Student: A tyrosine on a helix, beside a run of largely hydrophobic strands, marks this site on the mitochondrial single-stranded DNA-binding protein from Neoptera.

The target sequence is: MFSRQITRIFNHSIALKRPYCSDPGRIEKTVNSVTLLGRVGADPQKRGNEAHPVVTFSLATHSNYRYDSGDWMQKTDWHRVVIFKPALRDAVMNYLRKGQRAMISGKITYGEITDQEGKQRPTTSIIADDVIFLQNQSQ

The starting 77-residue minibinder is: DRMRRVLTDWLRSLSHDELLRFAAQVVGFARGLKRNGYLTPRKRRFYGYIADYMRDDARRTGDPRMRRLYEALARIL

Folding the sequences together gives this model.
Amino acid sequence: MFSRQITRIFNHSIALKRPYCSDPGRIEKTVNSVTLLGRVGADPQKRGNEAHPVVTFSLATHSNYRYDSGDWMQKTDWHRVVIFKPALRDAVMNYLRKGQRAMISGKITYGEITDQEGKQRPTTSIIADDVIFLQNQSQ
Amino acid sequence: DRMRRVLTDWLRSLSHDELLRFAAQVVGFARGLKRNGYLTPRKRRFYGYIADYMRDDARRTGDPRMRRLYEALARIL
């Protein structure tokens, strides 16, 4: 599911236009860096095909808000994590399971997915450079 | 290092019992990663930050359980 979408997002993110330097081979330097520590929402899944394999999982982070009234509100955000690197895909499939804590570093990307009705819907994904396992599955 | 700061702040938010359970899990996980060839230099450095925290906690609290866990992790890394 994510492989087509991620390819388009990745290409869009790389195609930074109009660098301010006059060297035609250089791309303007920017920063896109995401760090999340949270819990895995479901076992990671292989997606794509043999030519373009990816691994995906969801990661939950929690926030607490205090209203001016003194009331507390809890919010959970679900982050879509996508992995292209082969060795990282293998490690995640072997060691990461639902409910475990993990820390990820990567970058945020934007794209589209096609729903069951054929309609394009916007998505946001985090392309992971690394996943750090913070808790064993057993216990 | 932003990852170190994020990790350290999170570790500081744990109760002592939570930290002990987490430390035990990290030792087991690091050992498994090393045995199976997934303990990359970057991951070893990251778990090293956890080991440093464990060492400092063991010195501060005097807890022999944390000292033993730190020593185990240090041997793996």
């Amino acid at each position: 599911m994510f492989s087509r979408q991620i390819t388009r997002i990745f290409n869009h993110s790389i195609a930074l236009k109009r660098p301010y330097c006059s060297d035609p081979g250089r791309i303007e330097k920017t920063v896109n860096s995401v760090t999340l520590l949270g819990r895995v929402g479901a076992d990671p899944q292989k997606r794509g095909n043999e030519a373009h394999p990816v691994v995906t999982f969801s990661l939950a982070t929690h926030s607490n808000y205090r209203y001016d009234s003194g009331d507390w509100m809890q919010k959970t955000d679900w982050h879509r994590v996508v992995i292209f690197k082969p060795a990282l895909r293998d490690a995640v499939m072997n060691y990461l399971r639902k409910g475990q804590r993990a820390m990820i570093s990567g970058k945020i990307t934007y794209g589209e997915i096609t729903d069951q009705e054929g309609k394009q819907r916007p998505t946001t994904s985090i392309i992971a450079d690394d996943v750090i396992f913070l808790q064993n599955q057993s216990q | 290092d932003r990852m170190r700061r994020v990790l350290t702040d999170w570790l500081r938010s744990l109760s002592h019992d939570e930290l002990l359970r987490f430390a035990a899990q990290v030792v087991g996980f690091a050992r498994g990663l090393k045995r199976n060839g997934y303990l990359t230099p970057r991951k070893r450095r990251f778990y090293g930050y956890i080991a440093d925290y464990m060492r400092d906690d063991a010195r501060r609290t005097g807890d022999p359980r944390m000292r033993r866990l730190y020593e185990a992790l240090a041997r793996i890394l």

How do they meet?

Tutor: That tyrosine, target Y95, meets the binder's second helix and the following loop, while helices 1 and 3 lie against the strands. All structures and binding effects here are computed, and would need experiments to confirm them.

Student: How does M3->Q in binder helix 1 change binding?

Tutor: It erodes predicted binding. Methionine rests against target M103 and S105, whereas the glutamine candidate has no reliable placement. An amide may be too polar here.

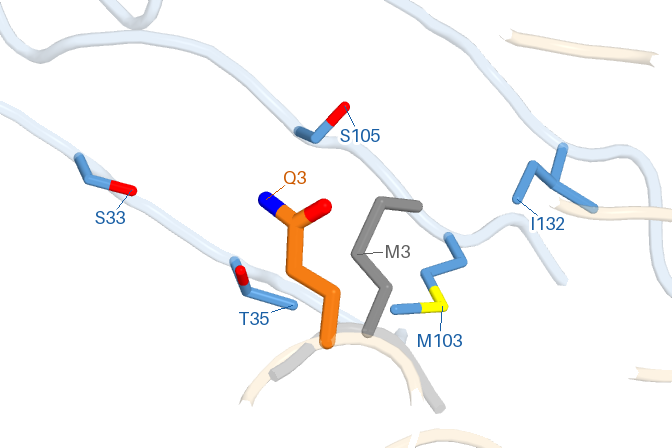
M3->Q near target M103 and S105, with the old side chain gray, the new one orange and target residues blue. In every panel, a dashed line is a polar contact in that particular model; some don't hold up in repeat predictions, and the text doesn't count them.

Student: Does L33->Y in helix 2 make a weaker binder?

Tutor: Yes, predicted weaker. Leucine nestles against target Y95 and F133. With tyrosine the binding mode is uncertain, perhaps because the larger ring fits poorly.

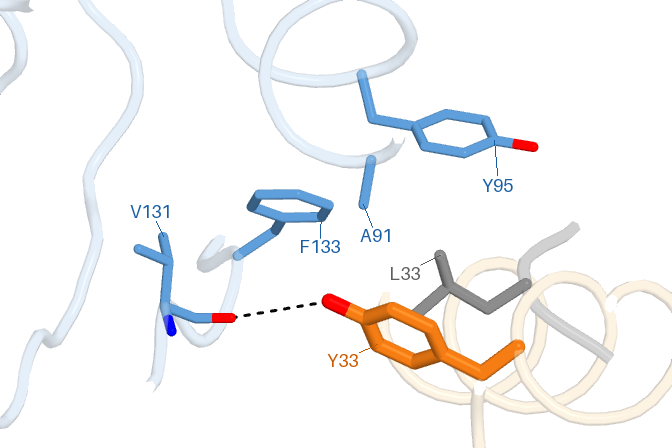
L33->Y beside target Y95 and F133.

Student: Would V6->Y in helix 1 bind less well than the template, our best design so far?

Tutor: Yes, less well, as modelled. Valine touches target T35 and M103. The tyrosine candidate cannot be placed confidently, which may reflect limited room.

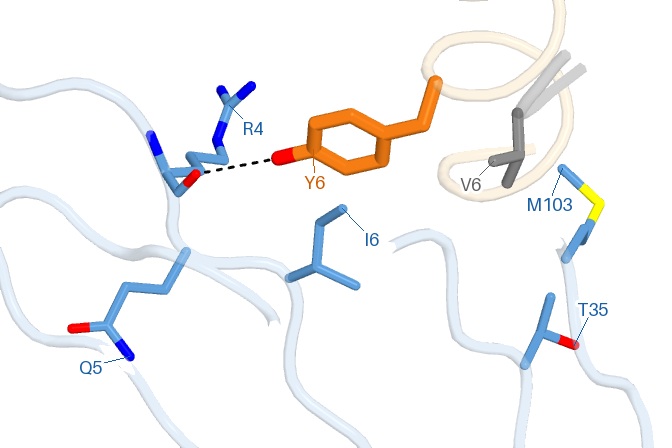
V6->Y with target T35 and M103.

Student: What would you expect from F46->R in helix 3?

Tutor: Expect roughly unchanged binding. Arginine keeps the contact with target I132, loses M103 and forms a salt bridge to D130. Binder R42 meanwhile loses its bonds to target D130 and S105, so gains and losses may cancel.

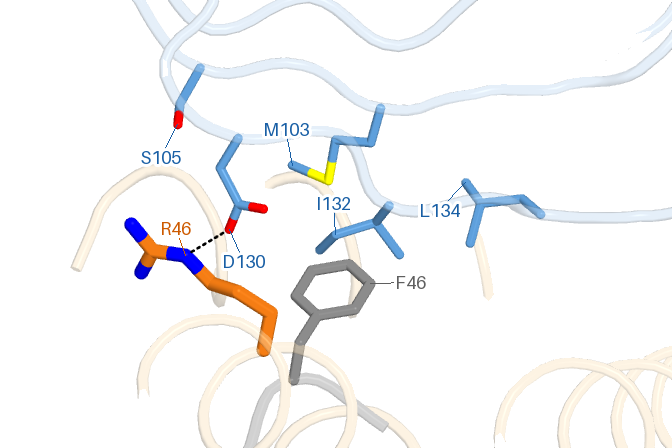
F46->R among target M103, D130 and I132.

Student: Is M3->N an upgrade?

Tutor: No, a predicted downgrade. As with glutamine, no dependable arrangement emerges, suggesting that target M103 prefers a nonpolar neighbor.

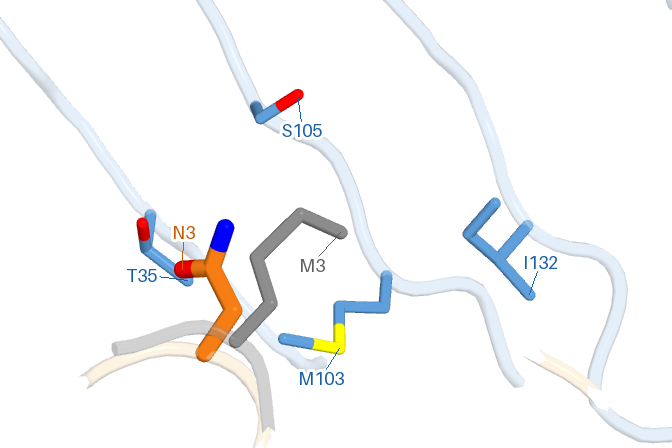
M3->N, laid onto the earlier design's pose, near target M103 and S105.

Student: If G28->A in helix 2 were the only difference, would binding remain the same?

Tutor: Yes, it is computed to stay about the same. Neither residue makes lasting contact with the target. The starting design remains the template.

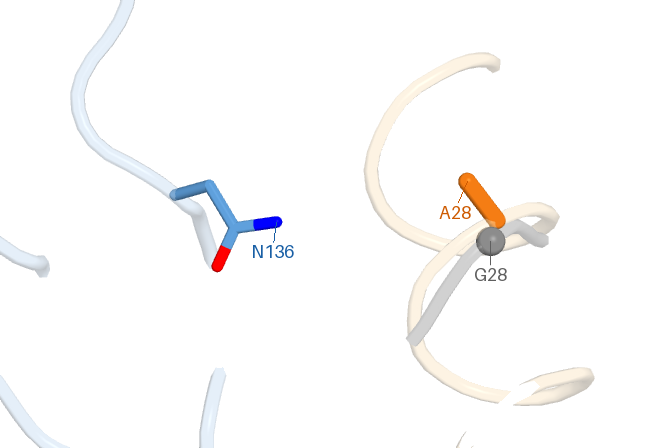
G28->A with target N136.

Student: What does Q25->D in helix 2 do to binding?

Tutor: It greatly boosts predicted binding. Both residues lie against target Q135 and N136, but aspartate adds hydrogen bonds to N136's backbone and side chain. Its shorter reach probably positions its oxygens well. Binder F29 also trades target Y95 for L134. This candidate becomes the template.

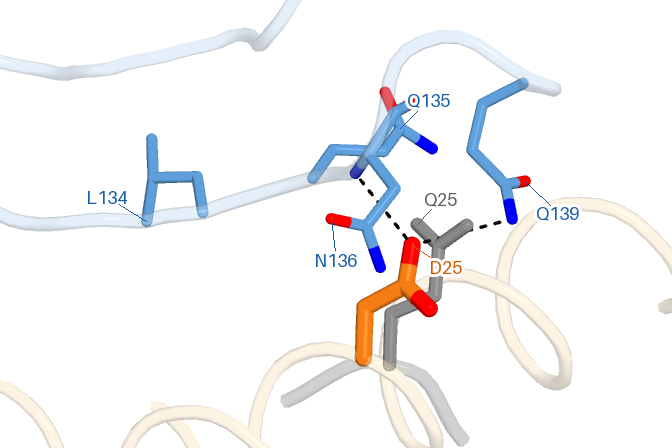
Q25->D beside target Q135 and N136.

Student: Does R42->T in helix 3 weaken the binder?

Tutor: Yes, the prediction is weaker. Arginine hydrogen-bonds to target S105 and forms salt bridges with D129 and D130; short, neutral threonine only touches D130. A new bond from binder T40 to target D130 apparently does not compensate in this template.

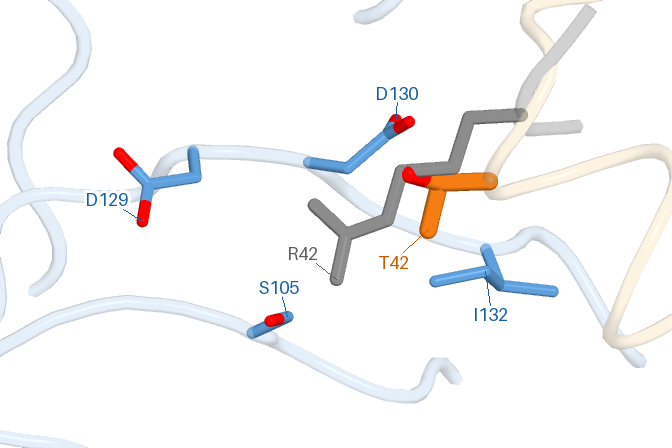
R42->T near target S105, D129 and D130.

Student: Would F46->A bind less well than the template?

Tutor: No, it is predicted to bind better. Alanine still touches target I132. Binder T40 gains a hydrogen bond to target D130 and binder K43 settles against it, although binder R42 loses its salt bridge there. Removing bulk may let this region seat better. The mutation is carried forward.

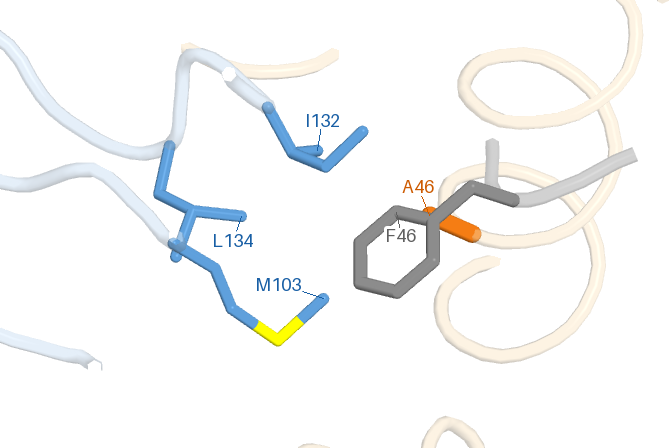
F46->A with target M103, I132 and L134.

Student: What should I expect from Y47->R in helix 3?

Tutor: Expect much weaker binding. Tyrosine leans on target I132 and hydrogen-bonds to the F133 backbone. The arginine candidate has no clear docking position; a flexible, charged chain probably cannot do both jobs.

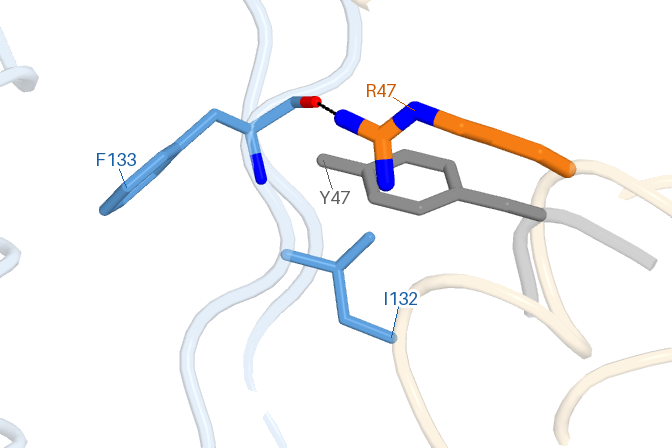
Y47->R beside target I132 and F133.

Student: Is Y47->W an upgrade?

Tutor: No, a large predicted downgrade, again without a trustworthy placement. Tryptophan is aromatic but bulkier and lacks the hydroxyl, so tyrosine's shape and its bond to the target backbone seem to matter.

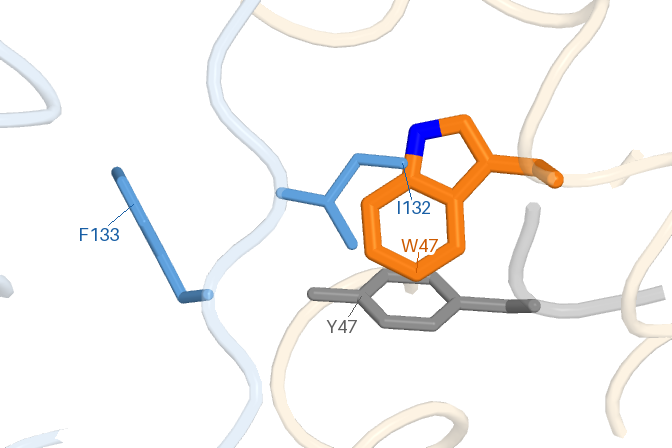
Y47->W beside target I132 and F133.

Student: If F22->V and N36->D in helix 2 were the only differences, would binding stay the same?

Tutor: No, computed binding increases. Valine keeps phenylalanine's contact with target Q135 but gives up L134, which binder W10 now reaches. Aspartate preserves the hydrogen bond to target Y95, and binder L33's backbone adds another. Neither mutation can be credited alone; both join the template.

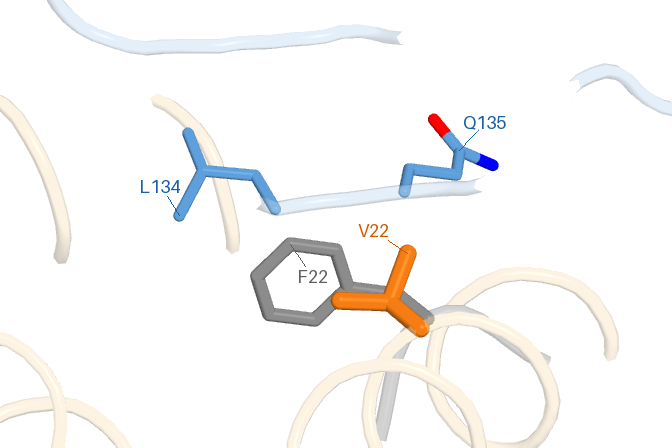
F22->V near target L134 and Q135.

Student: How does W10->Y in helix 1 change binding?

Tutor: It leaves predicted binding about as is. Either ring covers target L37, R101 and L134. Tyrosine adds a hydrogen bond to target Q135, but contacts around D130 reshuffle, with no evident net gain. The template keeps W10.

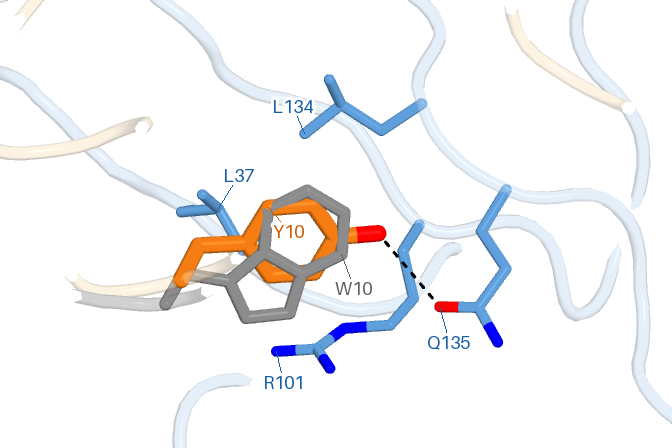
W10->Y among target L37, R101, L134 and Q135.

Student: Does T40->S in the loop make a weaker binder?

Tutor: No, modelled binding is essentially unchanged. Both hydroxyls bond to target D130, so threonine's methyl seems dispensable, although binder Y38 loses touch with target Y95. The template keeps T40.

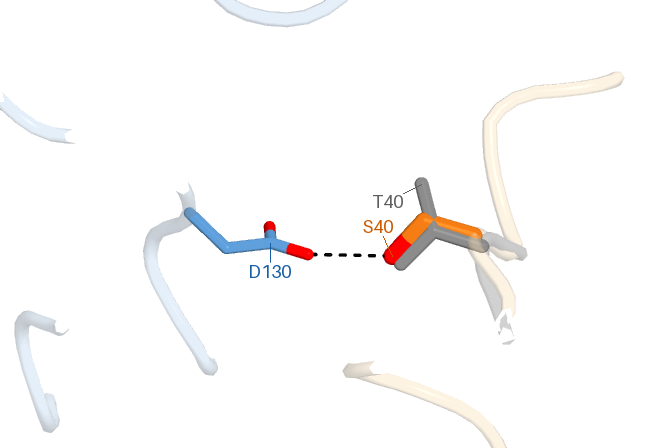
T40->S next to target D130.

Student: Would a candidate with T8->V and R42->T bind less well?

Tutor: No, about as well, by prediction. Position 8 in helix 1 has no steady target contact either way, while position 42 keeps target D130 and loses S105. Binder R42 already lacks its salt bridges in this template, which may make it easier to replace, though T8->V could contribute. Neither is kept.

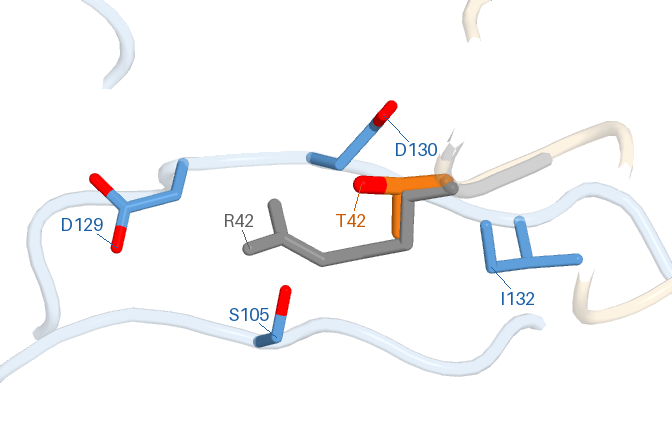
R42->T with target S105, D129 and D130.

Student: What would you expect from L33->Y with D36->T?

Tutor: Expect far weaker binding. Tyrosine keeps target F133 and bonds to the V131 backbone, but abandons Y95. Threonine only grazes target Y95, which loses its hydrogen bonds to binder positions 32, 33 and 36. That loss is a plausible cause. L33->Y alone is unfavorable in the starting design, but each mutation's share here is unknown.

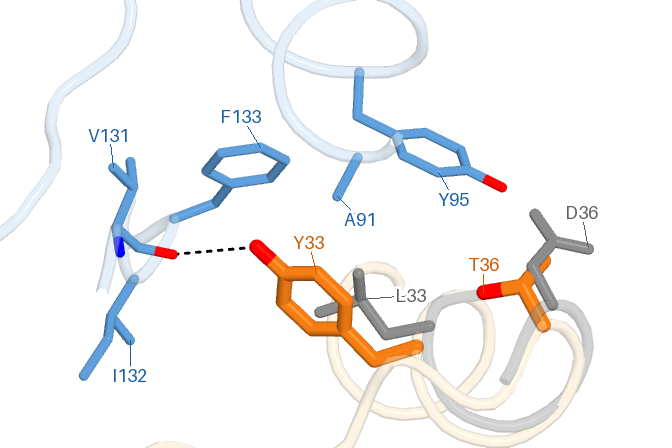
L33->Y and D36->T around target Y95, V131 and F133.

Student: Which design comes out best overall?

Tutor: The template carrying F22->V, Q25->D, N36->D and F46->A. It is predicted to bind far better than the start, with a confidently modelled interface.

Its sequence is: DRMRRVLTDWLRSLSHDELLRVAADVVGFARGLKRDGYLTPRKRRAYGYIADYMRDDARRTGDPRMRRLYEALARIL

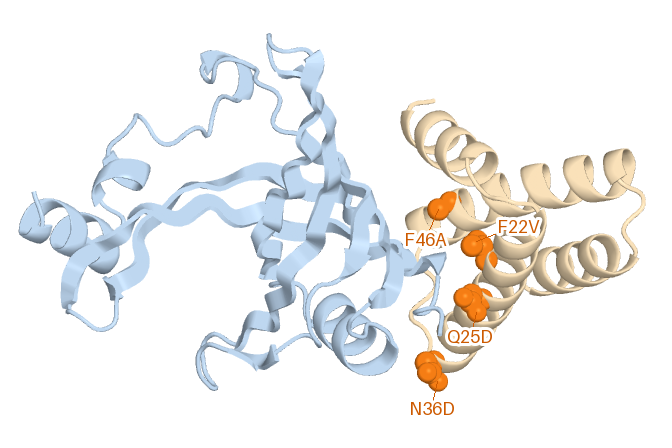
The final complex, with the target pale blue, the binder pale orange and side chains that differ from the start as orange spheres.

Student: So what does this target want from a binder?

Tutor: The predictions favor hydrogen bonds to the target's backbone: binder D25 to target N136, and binder Y47 to target F133. They also favor surrounding target Y95 with binder L33 and a hydrogen-bonding side chain such as D36.

Against the strands, they favor nonpolar binder M3, compact V6, an aromatic ring at position 10 and a small alanine at 46. Target D130 is served by a hydroxyl at binder position 40 and the positive charge of binder K43, while the value of binder R42 appears to depend on its surroundings.

On the binder, they argue against amides at position 3, tyrosine at 6 or 33, and arginine or tryptophan at 47.